# Mutating a minibinder against a nuclear transport factor 2 family protein

The target was a nuclear transport factor 2 family protein from a Chloroflexota bacterium.

Target sequence: MALDAADKMEILELAARYNHAIDFGDGEAWAGTFTEDGVFNGGPQPVSGHVALAQFVAGFGQQMAGARHWTNNHIVDGDGDQATHSCYLNLVQTKDGGNSIITGVYNDKLAKVNGQWRFTERNVTPDARD

Starting binder sequence: SIEDKTFEDLSPEMQVSLHIGTMIARNPDEFREILLEYLSEEDADAIVRLLKRYAERRGLALSEYLARRR

The two are predicted to dock like this:
């Protein structure tokens, strides 16, 4: 059963809530955008589990103070309680006059659990820098 | 032992620095320089050794691992 417009809107909102949570230091809200077993992939080691995800946000706030996740160009596909999502990422350091730190792409998997969409997997692929 | 640290042994700050550094750095020297912006020399060197071991288990020099992001 294909996703309806409400499902797609909820997934876009979830992605926005993810960005707000990490940019402004809300580790509980950020971890809550994932399923309990959900995984954030962007380096050599995945980050998974509520405690590890919330701690990642604390580390992000220390190391990347003032950064903002700008995302756009969202594509959502899916069927029933399963979905995929992709979007562009521009991670911007606002303290340096808005300089881009990373550009890249999210490729995500989601599940609807207890009537709520959550990320099961978020994969960040930085663009080539050549 | 000290030399057997895993990614899970890293502090949140070290984990984020590793994550960001692997996304930005084009080569091992640049990787270390990025880590030093955020971390002590001791912690940066520990992360460099850890990532080098990770790459080697996959059959890659650290330079080759980082170059895959080009």
């Amino acid at each position: 059963m294909a996703l309806d417009a409400a499902d797609k809107m909820e997934i876009l909102e979830l992605a926005a809530r993810y960005n707000h949570a990490i940019d402004f230091g809300d580790g509980e809200a950020w971890a809550g955008t994932f399923t309990e077993d959900g995984v954030f992939n962007g380096g050599p080691q995945p980050v998974s589990g509520h405690v590890a995800l919330a701690q990642f946000v604390a580390g992000f706030g220390q190391q990347m103070a003032g950064a903002r996740h700008w995302t756009n160009n969202h594509i959502v596909d899916g069927d029933g309680d399963q979905a995929t999502h992709s979007c562009y990422l521009n991670l911007v350091q606002t303290k340096d006059g808005g300089n881009s730190i990373i550009t890249g792409v999210y490729n995500d998997k989601l599940a609807k659990v207890n009537g709520q969409w959550r990320f099961t997997e978020r994969n960040v692929t930085p663009d080539a820098r050549d | 032992s000290i030399e057997d640290k895993t990614f899970e042994d890293l502090s949140p700050e070290m984990q984020v620095s590793l994550h960001i550094g692997t996304m930005i750095a084009r080569n091992p020297d640049e990787f270390r320089e990025i880590l030093l912006e955020y971390l002590s020399e001791e912690d940066a060197d520990a992360i460099v050794r850890l990532l080098k071991r990770y790459a080697e288990r996959r059959g890659l020099a650290l330079s080759e691992y980082l170059a895959r992001r080009r």

All structures and binding outcomes here were predicted by computation, and none was measured experimentally.

## Val16 to His, Met23 to Asp

In the binder's first helix, Val16 lay against target Phe56, Gly59, Phe60 and Gln63, and Met23 against target Gly42, Ile102, Val124 and Pro126. Mutating them to His and Asp sharply decreased predicted affinity relative to the start. The variant could not be placed reliably, probably because polar or charged groups are costly to bury against such nonpolar patches.

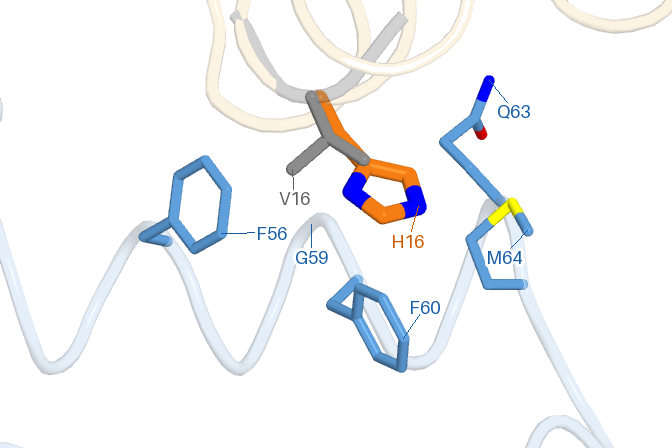
Val16 to His overlaid on the earlier pose, with the old side chain gray, the new one orange, and target Phe56, Gly59, Phe60, Gln63 and Met64 blue. Throughout, dashed lines are the polar contacts of just the one model drawn; only those that persist from model to model count as bonds in the text.

## Tyr65 to Trp

Tyr65, in the binder's fourth helix, grazed target Gly43 and Pro44. With Trp there, computed binding was essentially unchanged, so the starting design stayed. The larger ring rested on Pro44, but this contact apparently added little.

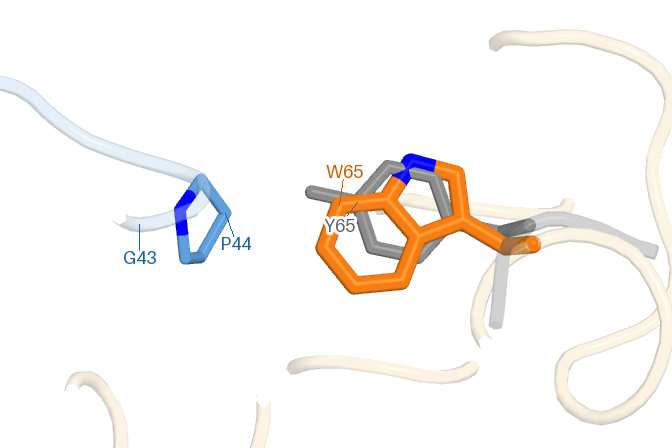
Tyr65 to Trp beside target Gly43 and Pro44.

## Leu51 to Arg

The binder's third helix met target Pro44 through Leu51. The Arg variant ranked worse than the start, and its binding mode was uncertain. A charged side chain was probably a poorer partner for proline's nonpolar ring.

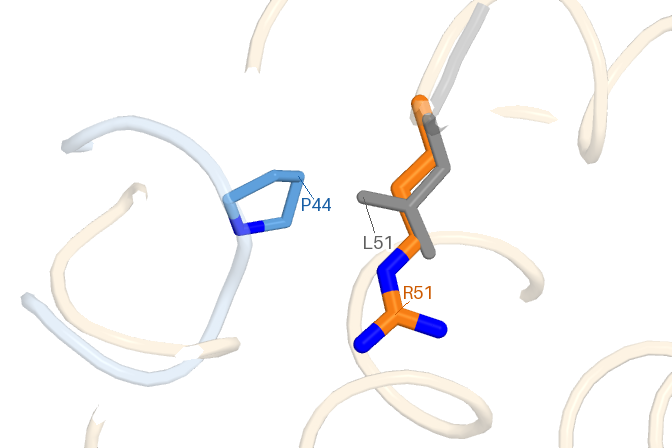
Leu51 to Arg beside target Pro44.

## Glu8 to Ile, Leu18 to Tyr

Binder loop residue Glu8 brushed target Gln45, while Leu18 in the first helix sat against target Pro44. Substituting Ile and Tyr was predicted to impair binding. No dependable pose emerged. Tyr may have been too bulky beside Pro44, though neither mutation was tested alone.

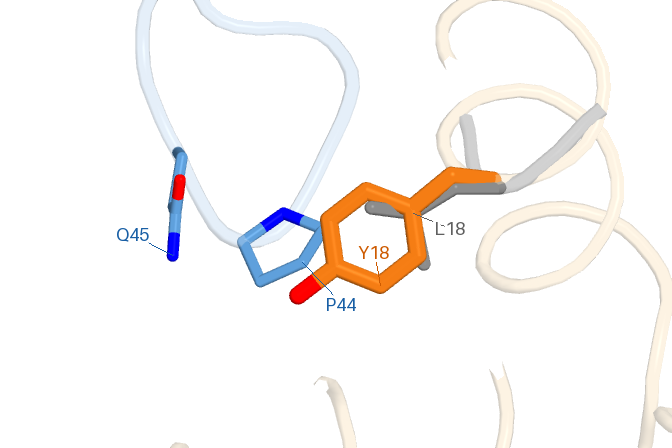
Leu18 to Tyr near target Pro44 and Gln45.

## Tyr38 to Gln

Tyr38, in the binder's second helix, leaned on target Gln63. Predicted affinity increased with Gln in its place, making this the best design so far.

Gln38 kept the contact and added a hydrogen bond to the Gln63 backbone, while binder Thr22 came against target Pro44. A slim, flexible amide may have suited this polar spot better than an aromatic ring.

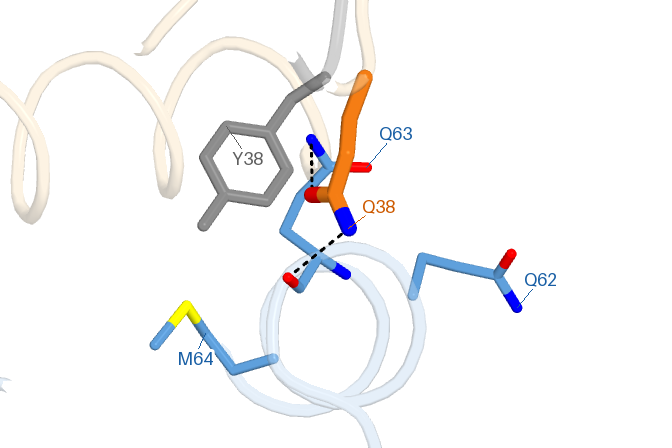
Tyr38 to Gln with target Gln62, Gln63 and Met64.

## Leu51 to Ala, Arg58 to Tyr, Tyr65 to Glu

Binder Leu51 rested on target Pro44 and Tyr65 skimmed it, whereas Arg58 in the third helix had no lasting target contact. The triple variant ranked far worse than the best design so far. It had no credible pose, perhaps because Ala and Glu stripped nonpolar cover from Pro44.

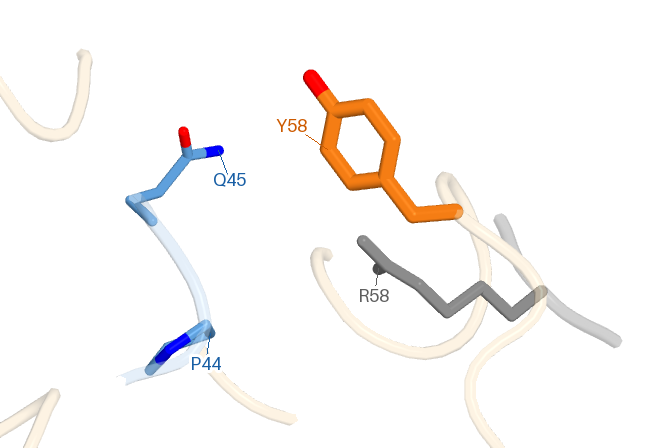
Arg58 to Tyr overlaid on the earlier pose, with target Pro44 and Gln45.

## Gln15 to Ile, Arg49 to Phe

Gln15, in the binder's first helix, scarcely reached target Phe56, and Arg49 in the third made no stable target contact. Computed binding went up with Ile and Phe, and both were carried forward.

Ile15 settled against target Gln45, while Phe49 stayed off the interface. Binder Thr22 and Met23 lost their contacts with target Pro44 and Gly42, respectively. Ile may have helped by covering the nonpolar stem of Gln45, but an indirect effect of Phe49 was also possible.

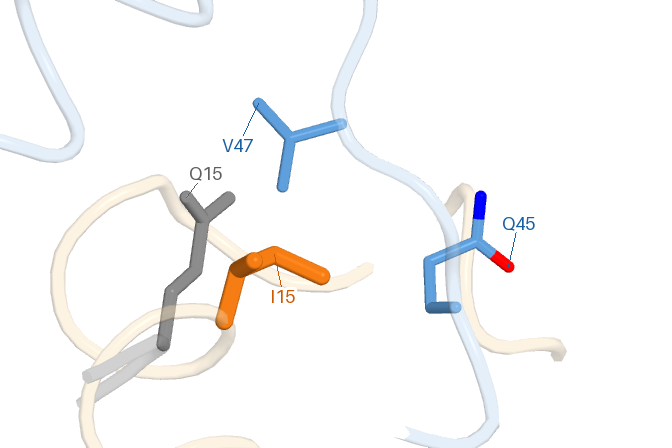
Gln15 to Ile near target Gln45 and Val47.

## Phe7 to Glu, Gln38 to Asn, Ala67 to Arg

On the binder, loop residue Phe7 covered target Pro44 and Gln45, Gln38 touched target Gln63, and Ala67 in the fourth helix shared a backbone hydrogen bond with target Arg129. The variant underperformed the best design so far in silico.

Glu7 retained only Gln45, Asn38 hardly reached Gln63, and Arg67 had no steady partner, while other contacts came and went. Losing the aromatic ring over Pro44 was a plausible cause, though it was not isolated.

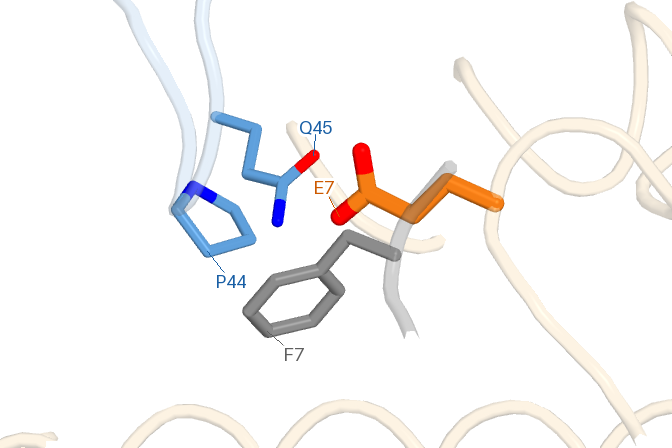
Phe7 to Glu beside target Pro44 and Gln45.

## Ile20 to Val, Ile24 to Phe

In the binder's first helix, Ile20 contacted target Phe60, Gln63 and Met64, and Ile24 contacted target Met64 and Ile101. Shrinking the first to Val and enlarging the second to Phe decreased predicted affinity. Val20 held only Met64, and although Phe24 added target Ile102, that gain seemingly did not repay the lost packing.

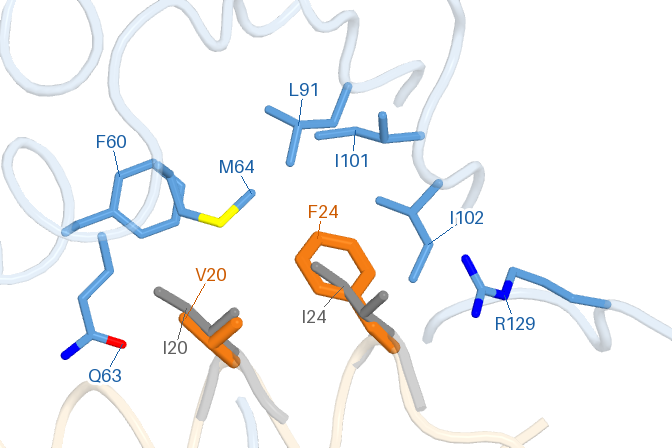
Ile20 to Val and Ile24 to Phe among target residues including Phe60, Met64, Ile101 and Ile102.

## Phe7 to Val, Val16 to Asp, Met23 to Ile

Binder Phe7 lay on target Pro44 and Gln45, and Val16 on target Phe56 and Gly59. Binder Met23 touched target Val124 and Pro126 and made a backbone hydrogen bond to Arg129. With all three mutated, computed binding went down steeply. The complex could not be modelled with confidence, and a charge buried beside Phe56 was one likely contributor.

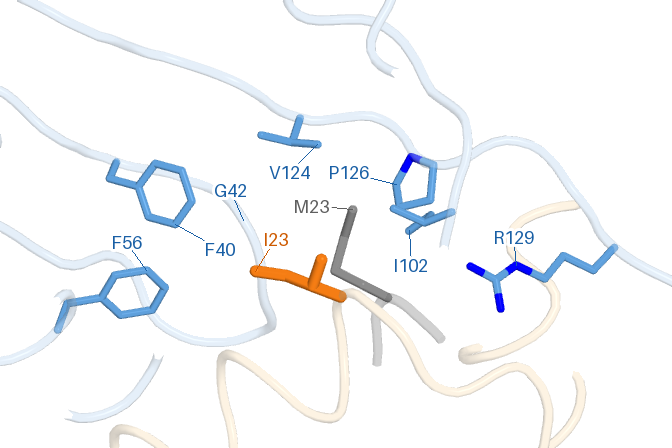
Met23 to Ile with target residues including Ile102, Val124, Pro126 and Arg129.

## Glu13 to Met, Arg26 to Asp

Glu13, in the binder's first helix, lightly touched target Gln63, and loop residue Arg26 lay along target Arg129. This variant ranked worse. Met13 gained packing against target Gly59 and Gln63, but Asp26 scarcely reached Arg129. Despite its complementary charge, Asp may have been too short to replace the old contact.

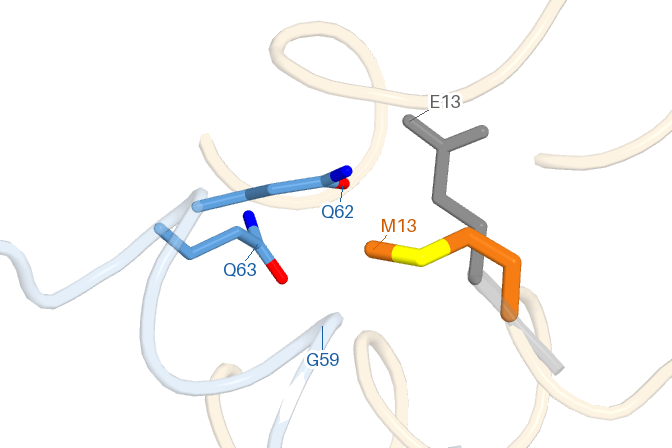
Glu13 to Met near target Gly59, Gln62 and Gln63.

## Gln38 to Asn, Ala61 to Thr, Ala67 to Arg

Binder Gln38 rested on target Gln63, loop residue Ala61 had no regular target contact, and Ala67 bonded backbone to backbone with target Arg129. The variant outperformed the best design so far in silico and replaced it.

Asn38 still met Gln63, Thr61 remained off the interface, and Arg67 only grazed target Arg129 and Asp130. These contacts did not explain the gain. Asn38 and Arg67 had fared worse alongside Glu7, which suggested that Glu7 was harmful, Thr61 helpful, or both.

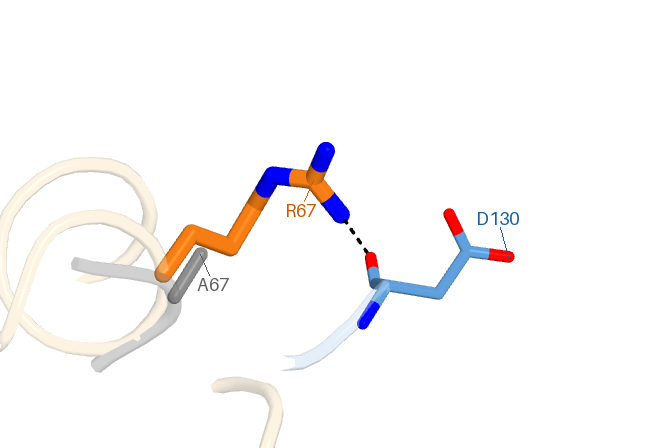
Ala67 to Arg near target Asp130.

## Glu13 to Ala, Leu18 to Gln, Tyr65 to Thr

Binder Glu13 now made a backbone hydrogen bond to target Gln63, Leu18 sat on target Pro44, and Tyr65 brushed target Gly43 and Pro44. Together, the mutations were predicted to impair binding severely. No reliable arrangement was found, possibly because polar Gln18 and small Thr65 left Pro44 poorly covered.

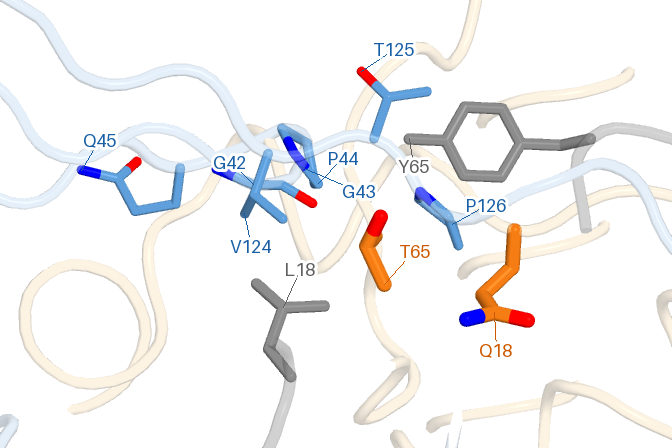
Leu18 to Gln and Tyr65 to Thr overlaid on the earlier pose, with target residues including Gly43, Pro44 and Pro126.

## Leu18 to Arg

Here binder Leu18, which lay against target Pro44, was mutated alone. Predicted affinity decreased greatly with Arg, and the binder's placement became uncertain. Together with the Tyr and Gln variants, this suggested that the position needed a nonpolar side chain of moderate size.

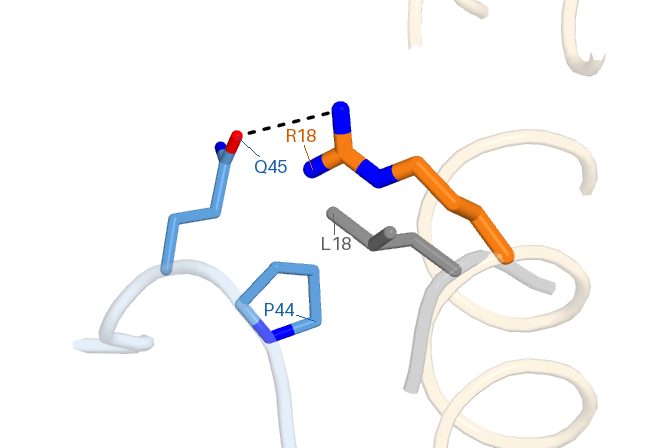
Leu18 to Arg beside target Pro44 and Gln45.

## Ala25 to His

Ala25, in the loop after the binder's first helix, made glancing contact with target Arg129. The His variant ranked far worse. His25 had no persistent target partner, while binder His19 gained a hydrogen bond to the backbone of target Gln45. The contacts left so large a drop unexplained, although the loop may have needed a small residue.

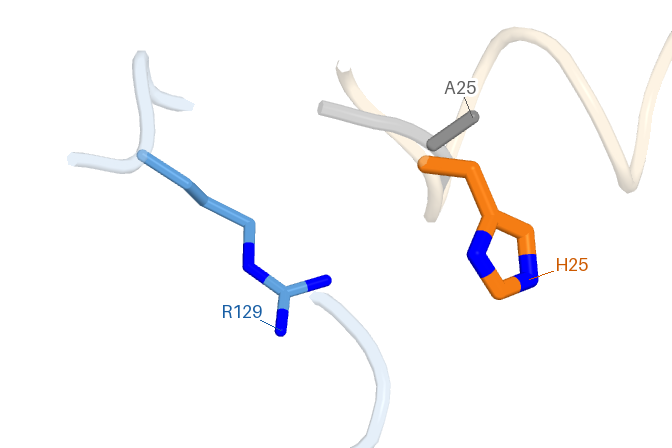
Ala25 to His near target Arg129.

## Ala25 to Thr, Arg26 to Ile, Glu30 to Gln

Binder Ala25 skimmed target Arg129 and Arg26 lay against it, while Glu30 in the second helix had no stable target contact. Computed binding went down when all three were mutated.

Ile26 touched target Arg129 and Asp130, but neither Thr25 nor Gln30 engaged the target. Binder His19 and Met23 gained contacts with target Gln45 and Gly42, respectively. The cause was unclear, though crowding at position 25 was again possible.

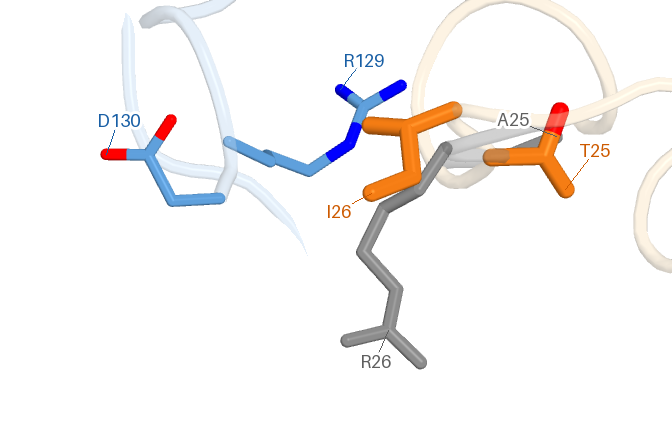
Ala25 to Thr and Arg26 to Ile near target Arg129 and Asp130.

## Glu8 to Tyr, Ser17 to Gln

Binder Glu8 just reached target Gln45, and Ser17 in the first helix formed a hydrogen bond with target Gln63. With Tyr and Gln, the variant underperformed by a wide margin in silico.

Tyr8 rested on Gln45, but Gln17 lost the hydrogen bond. Target Gln63 bonded instead to binder Glu37 and Asn38, losing its packing against the latter. The longer side chain at 17 may have disturbed a close fit around Gln63.

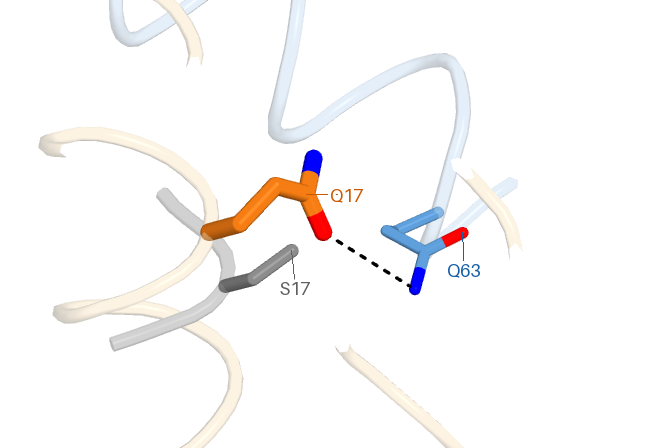
Ser17 to Gln beside target Gln63.

## Glu8 to Tyr, Val16 to Tyr, Met23 to Gln

Binder Glu8 grazed target Gln45, Val16 nestled against target Phe56, Gly59 and Gln63, and Met23 lay on target Val124 and Pro126. Mutating all three brought a large decrease in predicted affinity and left no trustworthy pose. Tyr16 was probably too large for the space over Gly59, and Gln23 too polar for its patch.

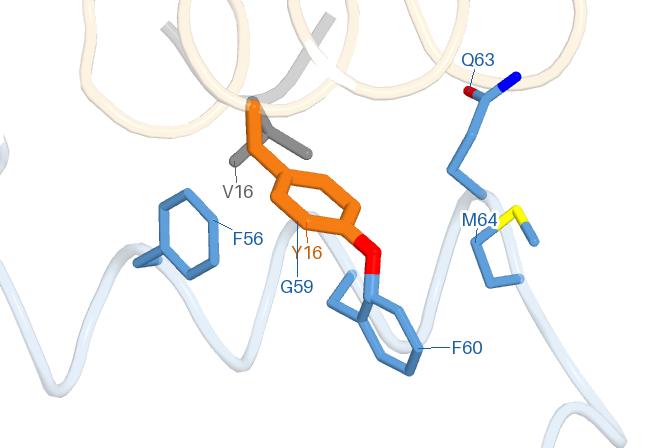
Val16 to Tyr with target Phe56, Gly59, Phe60, Gln63 and Met64.

## The final design

The best design overall came from the variant combining Gln38 to Asn, Ala61 to Thr and Ala67 to Arg. It also carried Gln15 to Ile and Arg49 to Phe, ranked far better than the start, and had a confidently predicted interface.

Final binder sequence: SIEDKTFEDLSPEMIVSLHIGTMIARNPDEFREILLENLSEEDADAIVFLLKRYAERRGLTLSEYLRRRR

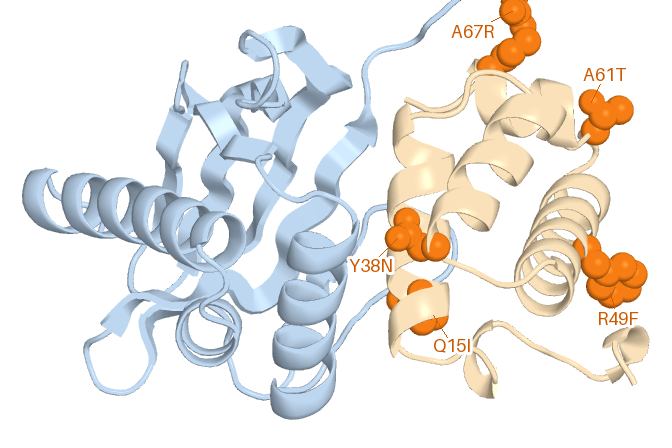
The final complex, with the target pale blue, the binder pale orange, and side chains that differ from the start as orange spheres.

## What this target wants from a binder

The predictions favored a largely nonpolar face on the binder's first helix. Compact Val16 fitted over target Phe56 and Gly59, His19 met target Phe40 and Phe56, Ile20 reached target Phe60 and Met64, Met23 covered target Val124 and Pro126, and Ile24 touched target Met64 and Ile101.

They also favored hydrophobic cover for target Pro44, supplied by binder Phe7, Leu18, Leu51 and Tyr54, with Ile15 on target Gln45. Around target Gln63, the preferred partners were small or slim polar residues: binder Ser17 and an amide at position 38.

The clearest things to avoid, since each was tested alone, were Arg at binder positions 18 and 51 and His in place of Ala25. With less certainty, the combined mutations argued against charge or bulk at 16, polar residues at 23, a shorter side chain at 20, a longer one at 17, and replacing Phe7 or Arg26. Extra contacts alone did not ensure higher predicted affinity.